How do you hold on to a helical surface where greasy side chains and charges sit side by side? That was the problem posed by the flagellar protein FliT from Pseudomonas, whose leucines, methionines and aromatic rings lie among arginines and acids. A binder had to cover the former without stranding the latter away from water.

The target sequence was: MSALHQIAHTCHALNEALEARDWVTIGQLDLGCRALVDEALVADQEDATALKANLEALMAVYRQLIDVASDERQSLVAEMSNINQAKQATKVYHLFS

The starting design was a 63-residue minibinder with two helices: MKKKKQKKILKKLSKLFEKREKILKKITKNISSFKGSPEELEKMGKDAKKENKKLKKEIKKLD

Here is the predicted structure of the unmutated complex.
């Protein structure tokens, strides 16, 4: 499969992993992206327009990743706070029972 | 034809994708670890936005 097709496939897979908030898979897919761009450099692409479109789609996903990462971090901090509050509430309950 | 110009653009894109890979690796590590901070993530996000802007400029040159 050509580097061009693999870039498009990676973009789709990144979108799926992002929707699932699967940051491990996102990191793994991103490690492959640079190699695909390097392959496109070597492969004498016939269709620069298709390469451009695939790279633009990839950059749109990466922009979403940054925004989602910020929201996800905030949600994780809030969840940890809720767990800690539940632990403290359980301690207080036992003290007064 | 214009493949020589396109190869120059692709070489620069490869270097910019390398910088972006390093930043994204830090971002995913921050999210996967309780040791990461929102302040550090905000800084990494600014760096990523800056590199994404450079990438978008270079991608526009393809044609």
């Amino acid at each position: 499969m050509s580097a061009l097709h693999q870039i498009a496939h990676t973009c789709h897979a990144l979108n799926e992993a992002l929707e699932a908030r699967d940051w491990v898979t996102i990191g793994q897919l991103d490690l492959g992206c640079r190699a695909l761009v390097d392959e496109a450099l070597v492969a004498d692409q016939e269709d620069a327009t298709a390469l451009k479109a695939n790279l633009e789609a990839l950059m749109a996903v990466y922009r979403q990743l940054i925004d989602v990462a910020s929201d996800e971090r905030q949600s994780l901090v809030a969840e940890m706070s809720n767990i800690n509050q539940a632990k403290q509430a359980t301690k207080v309950y036992h003290l007064f029972s | 034809m214009k493949k020589k110009k396109q190869k120059k653009i692709l070489k620069k894109l490869s270097k910019l994708f390398e910088k972006r890979e390093k930043i994204l690796k830090k971002i995913t590590k921050n999210i996967s670890s309780f040791k990461g901070s929102p302040e550090e993530l905000e800084k990494m996000g600014k760096d990523a936005k800056k590199e994404n802007k450079k990438l978008k400029k270079e991608i526009k040159k393809l044609d």

Nothing here was measured: the structures and every effect on binding came from a prediction model and are, presumably, sensible guesses. A script chose the swaps, always in the binder and always on the best design so far.

The first mutant combined L24M, L41H and A48R. Leu24 had rested on the target's Asp30, Tyr62 and Leu65, Leu41 on its Arg73, and Ala48 on its Ile66. By the model, binding became far less likely. No reliable complex emerged. Arginine may have been too large for alanine's place, but any of the swaps could have been responsible.

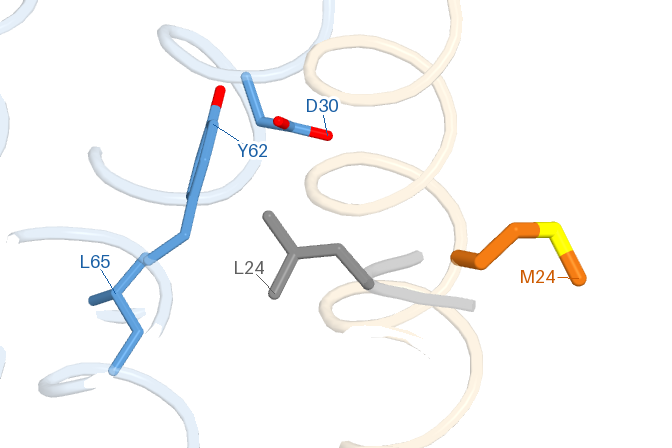
L24M, overlaid on the earlier pose near the target's Asp30, Tyr62 and Leu65, with the old side chain gray, the new one orange and target residues blue. In every panel, a dashed line is a polar contact in that particular model; the discussion ignores those that don't recur across predictions.

Next came R20G, E21F and A48Y, at positions touching the target's Tyr62, Leu31 and Ile66, respectively. The modelled interaction got much weaker, and the binder had no dependable placement. Crowding at position 48 was again plausible, though unproven.

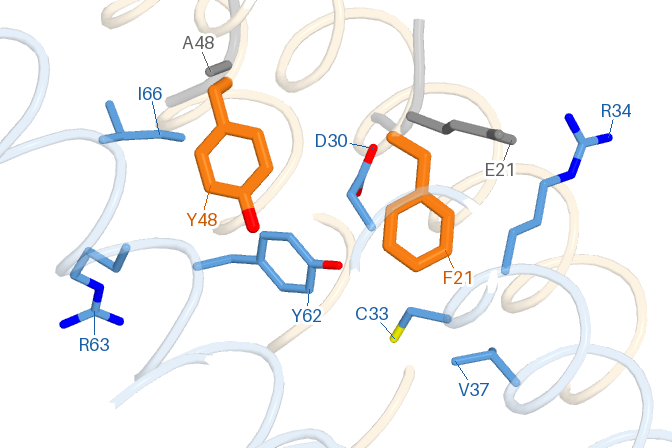
E21F and A48Y, with target residues including Arg34, Tyr62 and Ile66.

E18H changed a glutamate that formed a salt bridge with the target's Arg34, while S37Y changed a loop serine with no lasting contact. This mutant was far less likely to bind, by the model. With no trustworthy pose, the lost charge pair could not be separated from an effect on the loop.

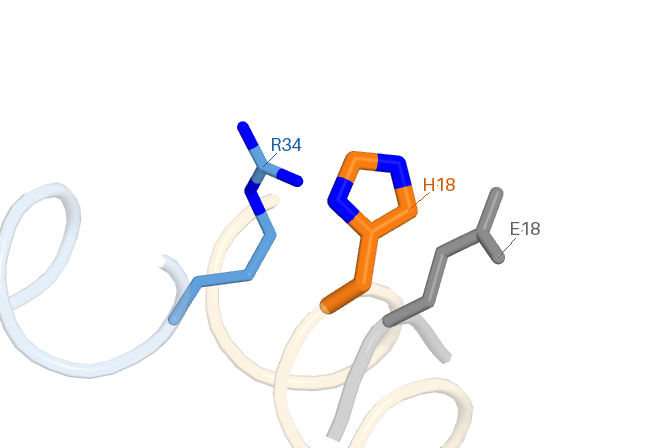
E18H beside the target's Arg34.

In R20E with S32V, the old arginine had leaned on the target's Tyr62 and the serine had grazed its Trp23. Predicted binding hardly changed. Glu20 touched the target's Met59 and Tyr62 and paired with its Arg63, but the binder shifted and Ser14 lost a hydrogen bond to the target's Asp38. Gains and losses seemed to cancel.

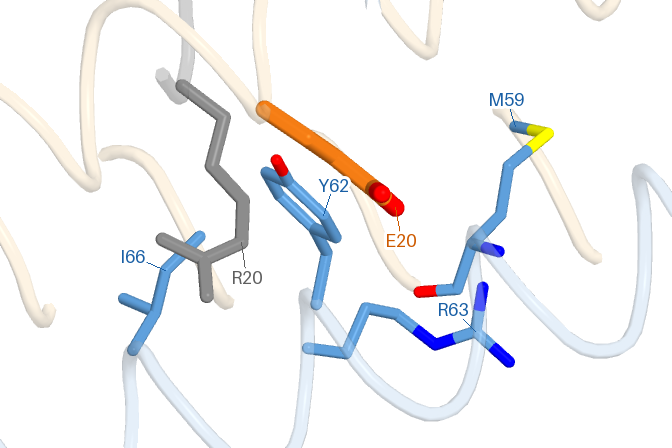
R20E, with the old binder overlaid on the new pose, near the target's Met59, Tyr62 and Arg63.

K11L, R20K, N30D and D63T arrived together. Lys11 had touched the target's Leu41, Arg20 its Tyr62, and Asp63, faintly, its Ala48 and Thr49; Asn30 had a backbone hydrogen bond with its Arg73. The chance of binding fell sharply in the model. No credible pose remained to explain why.

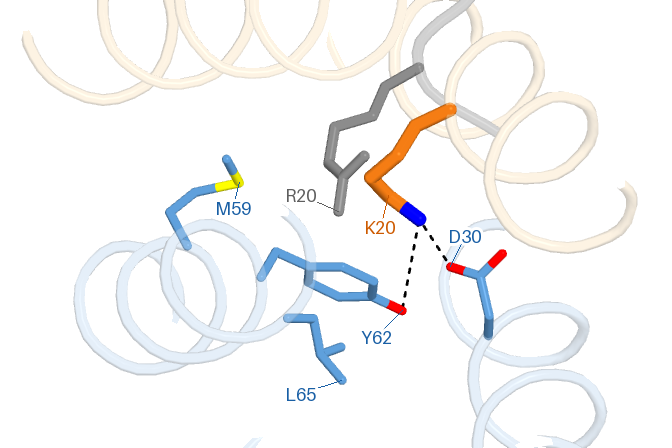
R20K among the target's Asp30, Met59, Tyr62 and Leu65.

K35E altered a loop lysine with no regular partner, and P38Y a second-helix proline lying against the target's Arg73 and Val77. The modelled interaction weakened drastically, leaving no convincing complex. Proline's compact, rigid ring may have suited the start of that helix, although the charge reversal could also have mattered.

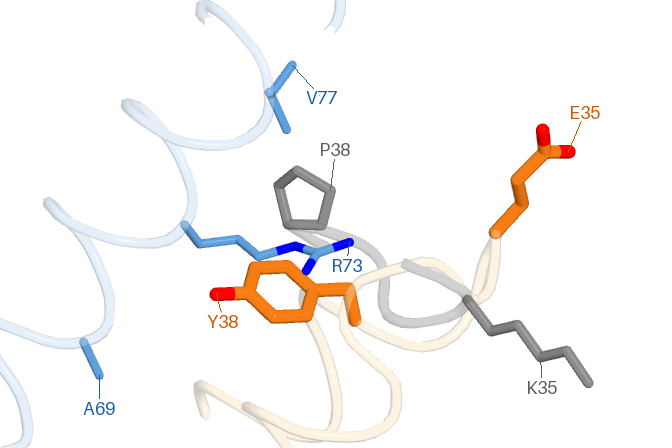
P38Y and K35E, overlaid on the earlier pose, with the target's Ala69, Arg73 and Val77.

Then came L10K, E21F and L24V on the first helix. Leu10 had touched the target's Leu41 and Leu51, Glu21 its Leu31, and Leu24 its Asp30, Tyr62 and Leu65. By the model this mutant was more likely to bind, and it became the best design so far. Phe21 spread across the target's Asp30, Cys33, Arg34, Val37 and Tyr62, Val24 kept leucine's partners, and Lys10 still reached the target's Leu41. The ring probably covered this partly nonpolar patch better than glutamate, perhaps helped by a smaller neighbour. Evidently E21F had not been enough by itself to ruin the earlier mutant.

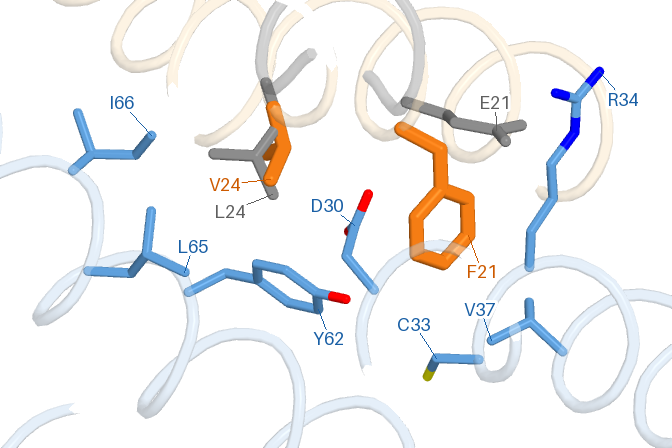
E21F and L24V, with the target's Asp30, Cys33, Arg34, Val37, Tyr62 and Leu65.

On the second helix, E42G replaced a glutamate with no persistent contact, and G45I a glycine that just brushed the target's Ile66. The modelled interaction got stronger, and both swaps were kept. Ile45 lay against the target's Ala69 and Arg73, which Gly42 only skimmed. Isoleucine plausibly filled empty space while replacing a poor helix former, though the swaps were not tested apart.

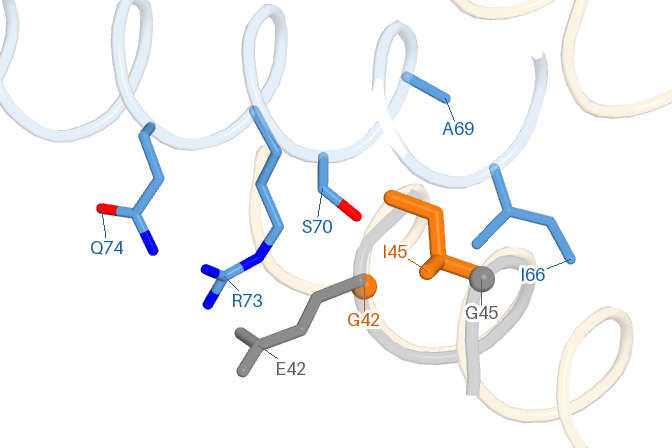
G45I and E42G near the target's Ile66, Ala69, Ser70 and Arg73.

The next mutant carried R20Y, P38I, A48I and D63S. Arg20 had engaged the target's Tyr62; Pro38 its Arg73, Leu76, Val77 and Met80; Ala48 its Ile66; and Asp63, lightly, the area around its Lys52. Binding was far less likely, by the model, which could not settle on a pose. Suspicion fell again on positions 38 and 48, without singling out either.

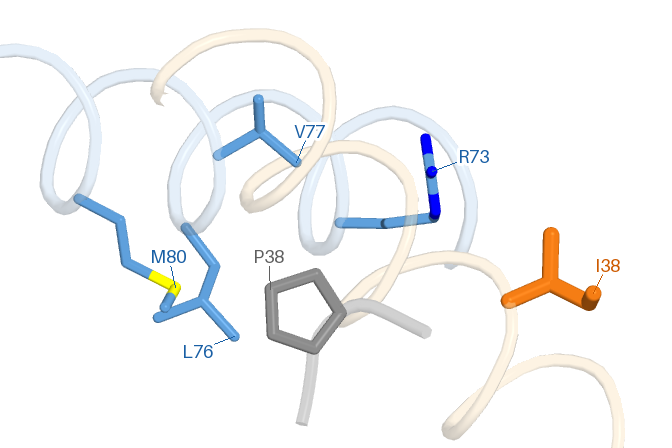
P38I, overlaid on the earlier pose, by the target's Arg73, Leu76, Val77 and Met80.

V24S and T28D put more polar groups where valine had touched the target's Asp30 and Leu65, and threonine its Trp23 and Gly27. The modelled interaction stayed about as strong. Ser24 made only glancing contacts, and Asp28 left the tryptophan and sat near the target's like-charged Asp30. Ile27's new contact with the target's Leu65 may have compensated.

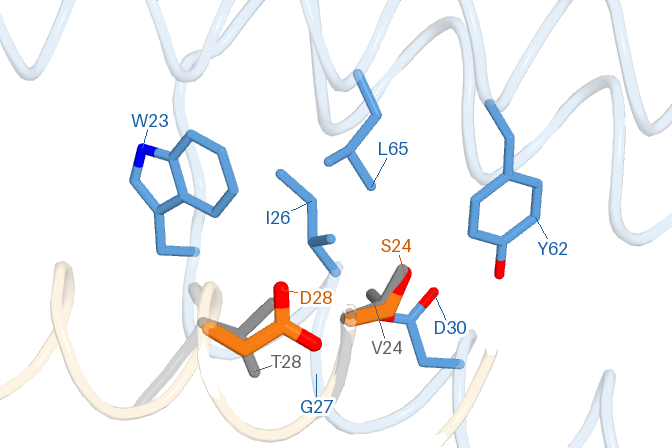
T28D and V24S, with the target's Trp23, Gly27, Asp30 and Leu65.

N52H and L55I involved an asparagine touching the target's Met59 and Ile66 and a leucine on that same methionine. The model made binding more likely, so this became the best design so far. His52 hydrogen-bonded to the backbone of the target's Met59 and lay against its Met59, Tyr62, Arg63 and Ile66, while Ile55 kept leucine's contact. Histidine, offering both a flat face and polar nitrogens, seemed the likelier contributor.

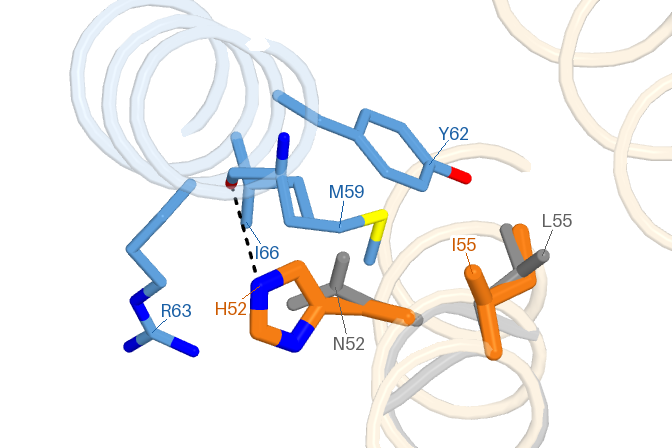
N52H and L55I against the target's Met59, Tyr62, Arg63 and Ile66.

K10L, E18D, L41H and K60M followed. Lys10 had touched the target's Leu41, Glu18 had paired with its Arg34, Leu41 had rested on its Arg73, and Lys60 had grazed its Lys52. The modelled interaction got weaker. Asp18 kept the salt bridge and His41 hydrogen-bonded to the backbone of the target's Ala69, but Leu10 made little contact, and packing thinned at the binder's Val24 and Pro38. An extra hydrogen bond apparently could not offset a looser fit.

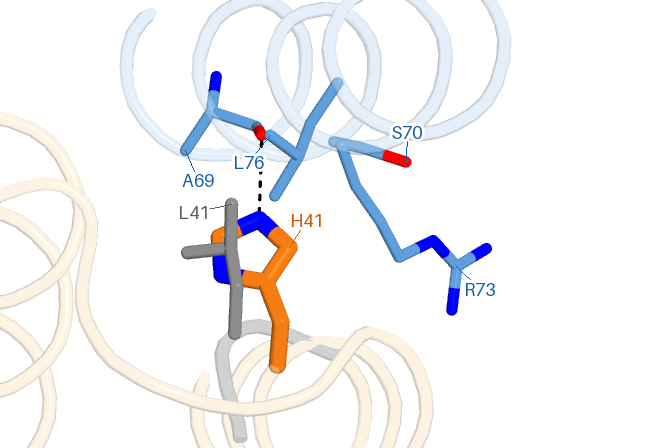
L41H near the target's Ala69, Ser70, Arg73 and Leu76.

E18D then appeared with K56V, shortening the partner of the target's Arg34 and replacing a lysine that brushed its Met59. By the model, binding was about as likely as before. The salt bridge survived, as did the nearby like charge of the target's Asp38. Val56 gained contact with the target's Met59 as the binder's Ile59 lost it, seemingly an even trade.

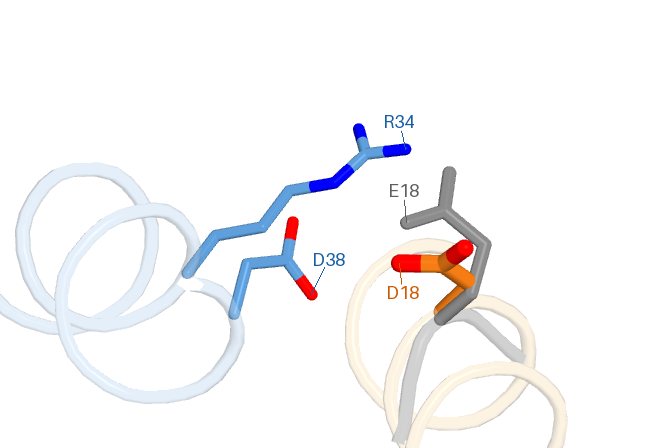
E18D with the target's Arg34 and Asp38.

Another mutant combined K10M, E18Y, A48D and I55L. The old residues had met the target's Leu41, Arg34, Tyr62 with Ile66, and Met59, respectively. It was less likely to bind, by the model. Met10 added the target's Leu51, but Tyr18 could not keep the salt bridge, Asp48 lost the target's Tyr62, and His52 lost its hydrogen bond. A charge beside the target's oily Ile66 was one plausible cost.

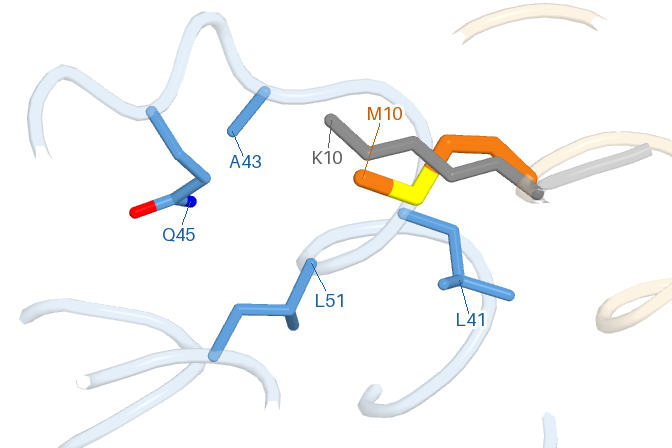
K10M near the target's Leu41, Ala43, Gln45 and Leu51.

F21Y and H52M changed two rings, one lying over the target's Asp30, Cys33, Arg34 and Val37, the other over its Met59, Tyr62, Arg63 and Ile66. The modelled interaction was essentially unchanged. Tyr21 touched the target's Asp30, Leu31 and Arg34, and Met52 kept most of histidine's neighbours without the hydrogen bond. Covering these patches perhaps mattered more than that bond.

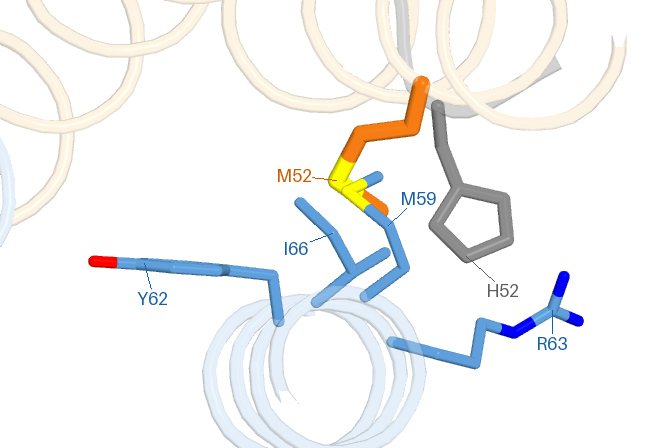
H52M against the target's Met59, Tyr62, Arg63 and Ile66.

V24W, G42A, I59D and L62E came next. Val24 had touched the target's Asp30, Tyr62 and Leu65, and Gly42 had skimmed its Arg73. Ile59 had lain on its Lys52, Leu55, Glu56 and Met59, and Leu62 on its Lys52. The model judged binding far less likely. The binder took a different pose, with Trp24 on the target's Val37, Leu58, Met59 and Tyr62, Asp59 paired with its Arg34, and Ala42 and Glu62 without stable partners. Added bulk and charges in place of hydrophobic anchors probably undid the original fit.

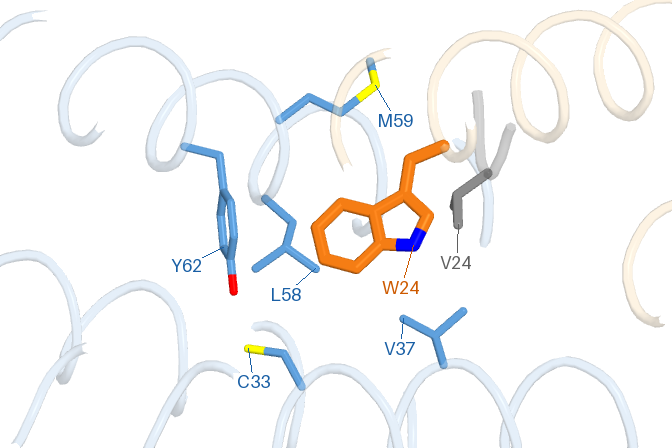
V24W, with the old binder overlaid on the new pose, near the target's Val37, Leu58, Met59 and Tyr62.

Then came Q6F, R20G, K57A and D63N. Gln6 and Lys57 had no consistent contacts, Arg20 had paired with the target's Asp30 and touched its Tyr62, and Asp63 had grazed its Ala48 and Lys52. The modelled interaction got stronger, and all the swaps were carried forward. Phe6 settled on the target's Glu46, Ala48 and Leu51, and Lys10 hydrogen-bonded to the backbone of its Ala43. Gly20 and Ala57 had no steady partners, and Asn63 only brushed the target's Lys52. The salt bridges from binder positions 18 and 20 both disappeared, so neither was essential here; the new aromatic contact likely helped outweigh them.

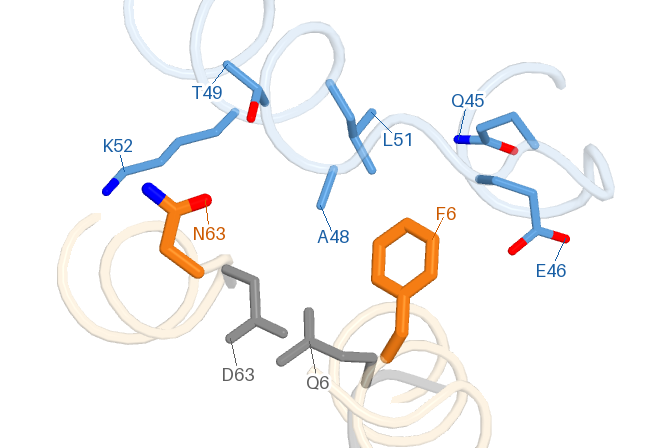
Q6F and D63N near the target's Glu46, Ala48, Leu51 and Lys52.

K25G removed a side chain that barely reached the target's Asp30, and G36A added a methyl at a loop position with no regular contact. The predicted likelihood of binding held level. Gly25 stayed marginal and Ala36 just grazed the target's Leu76, suggesting that both were peripheral.

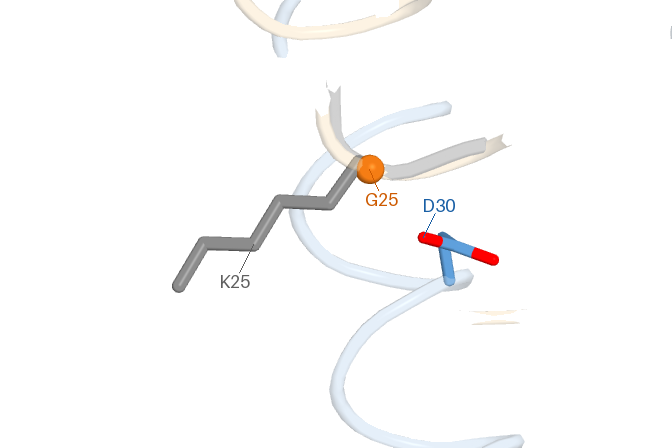
K25G beside the target's Asp30.

The best design overall was therefore the one that introduced Q6F, R20G, K57A and D63N, retaining L10K, E21F, L24V, E42G, G45I, N52H and L55I. By the model it was far more likely to bind than the start, and its interface was confidently predicted.

Its sequence was: MKKKKFKKIKKKLSKLFEKGFKIVKKITKNISSFKGSPEELGKMIKDAKKEHKKIKAEIKKLN

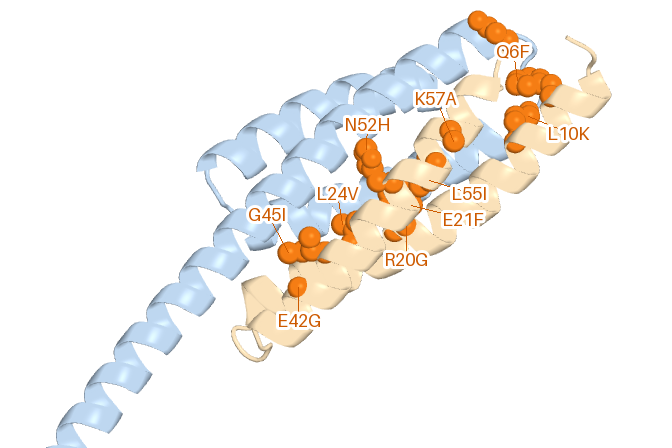
The whole final complex, with the target pale blue, the binder pale orange and side chains that differ from the start as orange spheres.

So what did this target want? The predictions favored broad, mostly nonpolar coverage from both helices. On the first, that meant Phe6 by the target's Leu51, Lys10 and Leu13 on its Leu41, Phe17 on its Val37, Leu55 and Met59, an aromatic ring at 21 by its Arg34, a small residue at 24, and Ile31 on its Trp23. On the second, they favored Pro38 by the target's Val77, Leu41 and Ile45 along its Arg73, a small Ala48 against its Ile66, histidine or methionine at 52, and hydrophobic residues at 55, 59 and 62 over the stretch from its Leu51 to Met59.

Salt bridges appeared negotiable. The things to avoid, according to the predictions, were bulk or charge at binder position 48, replacing Pro38, a very large residue at 24, and acids at 59 and 62, though each of those warnings came from mutants carrying several swaps at once.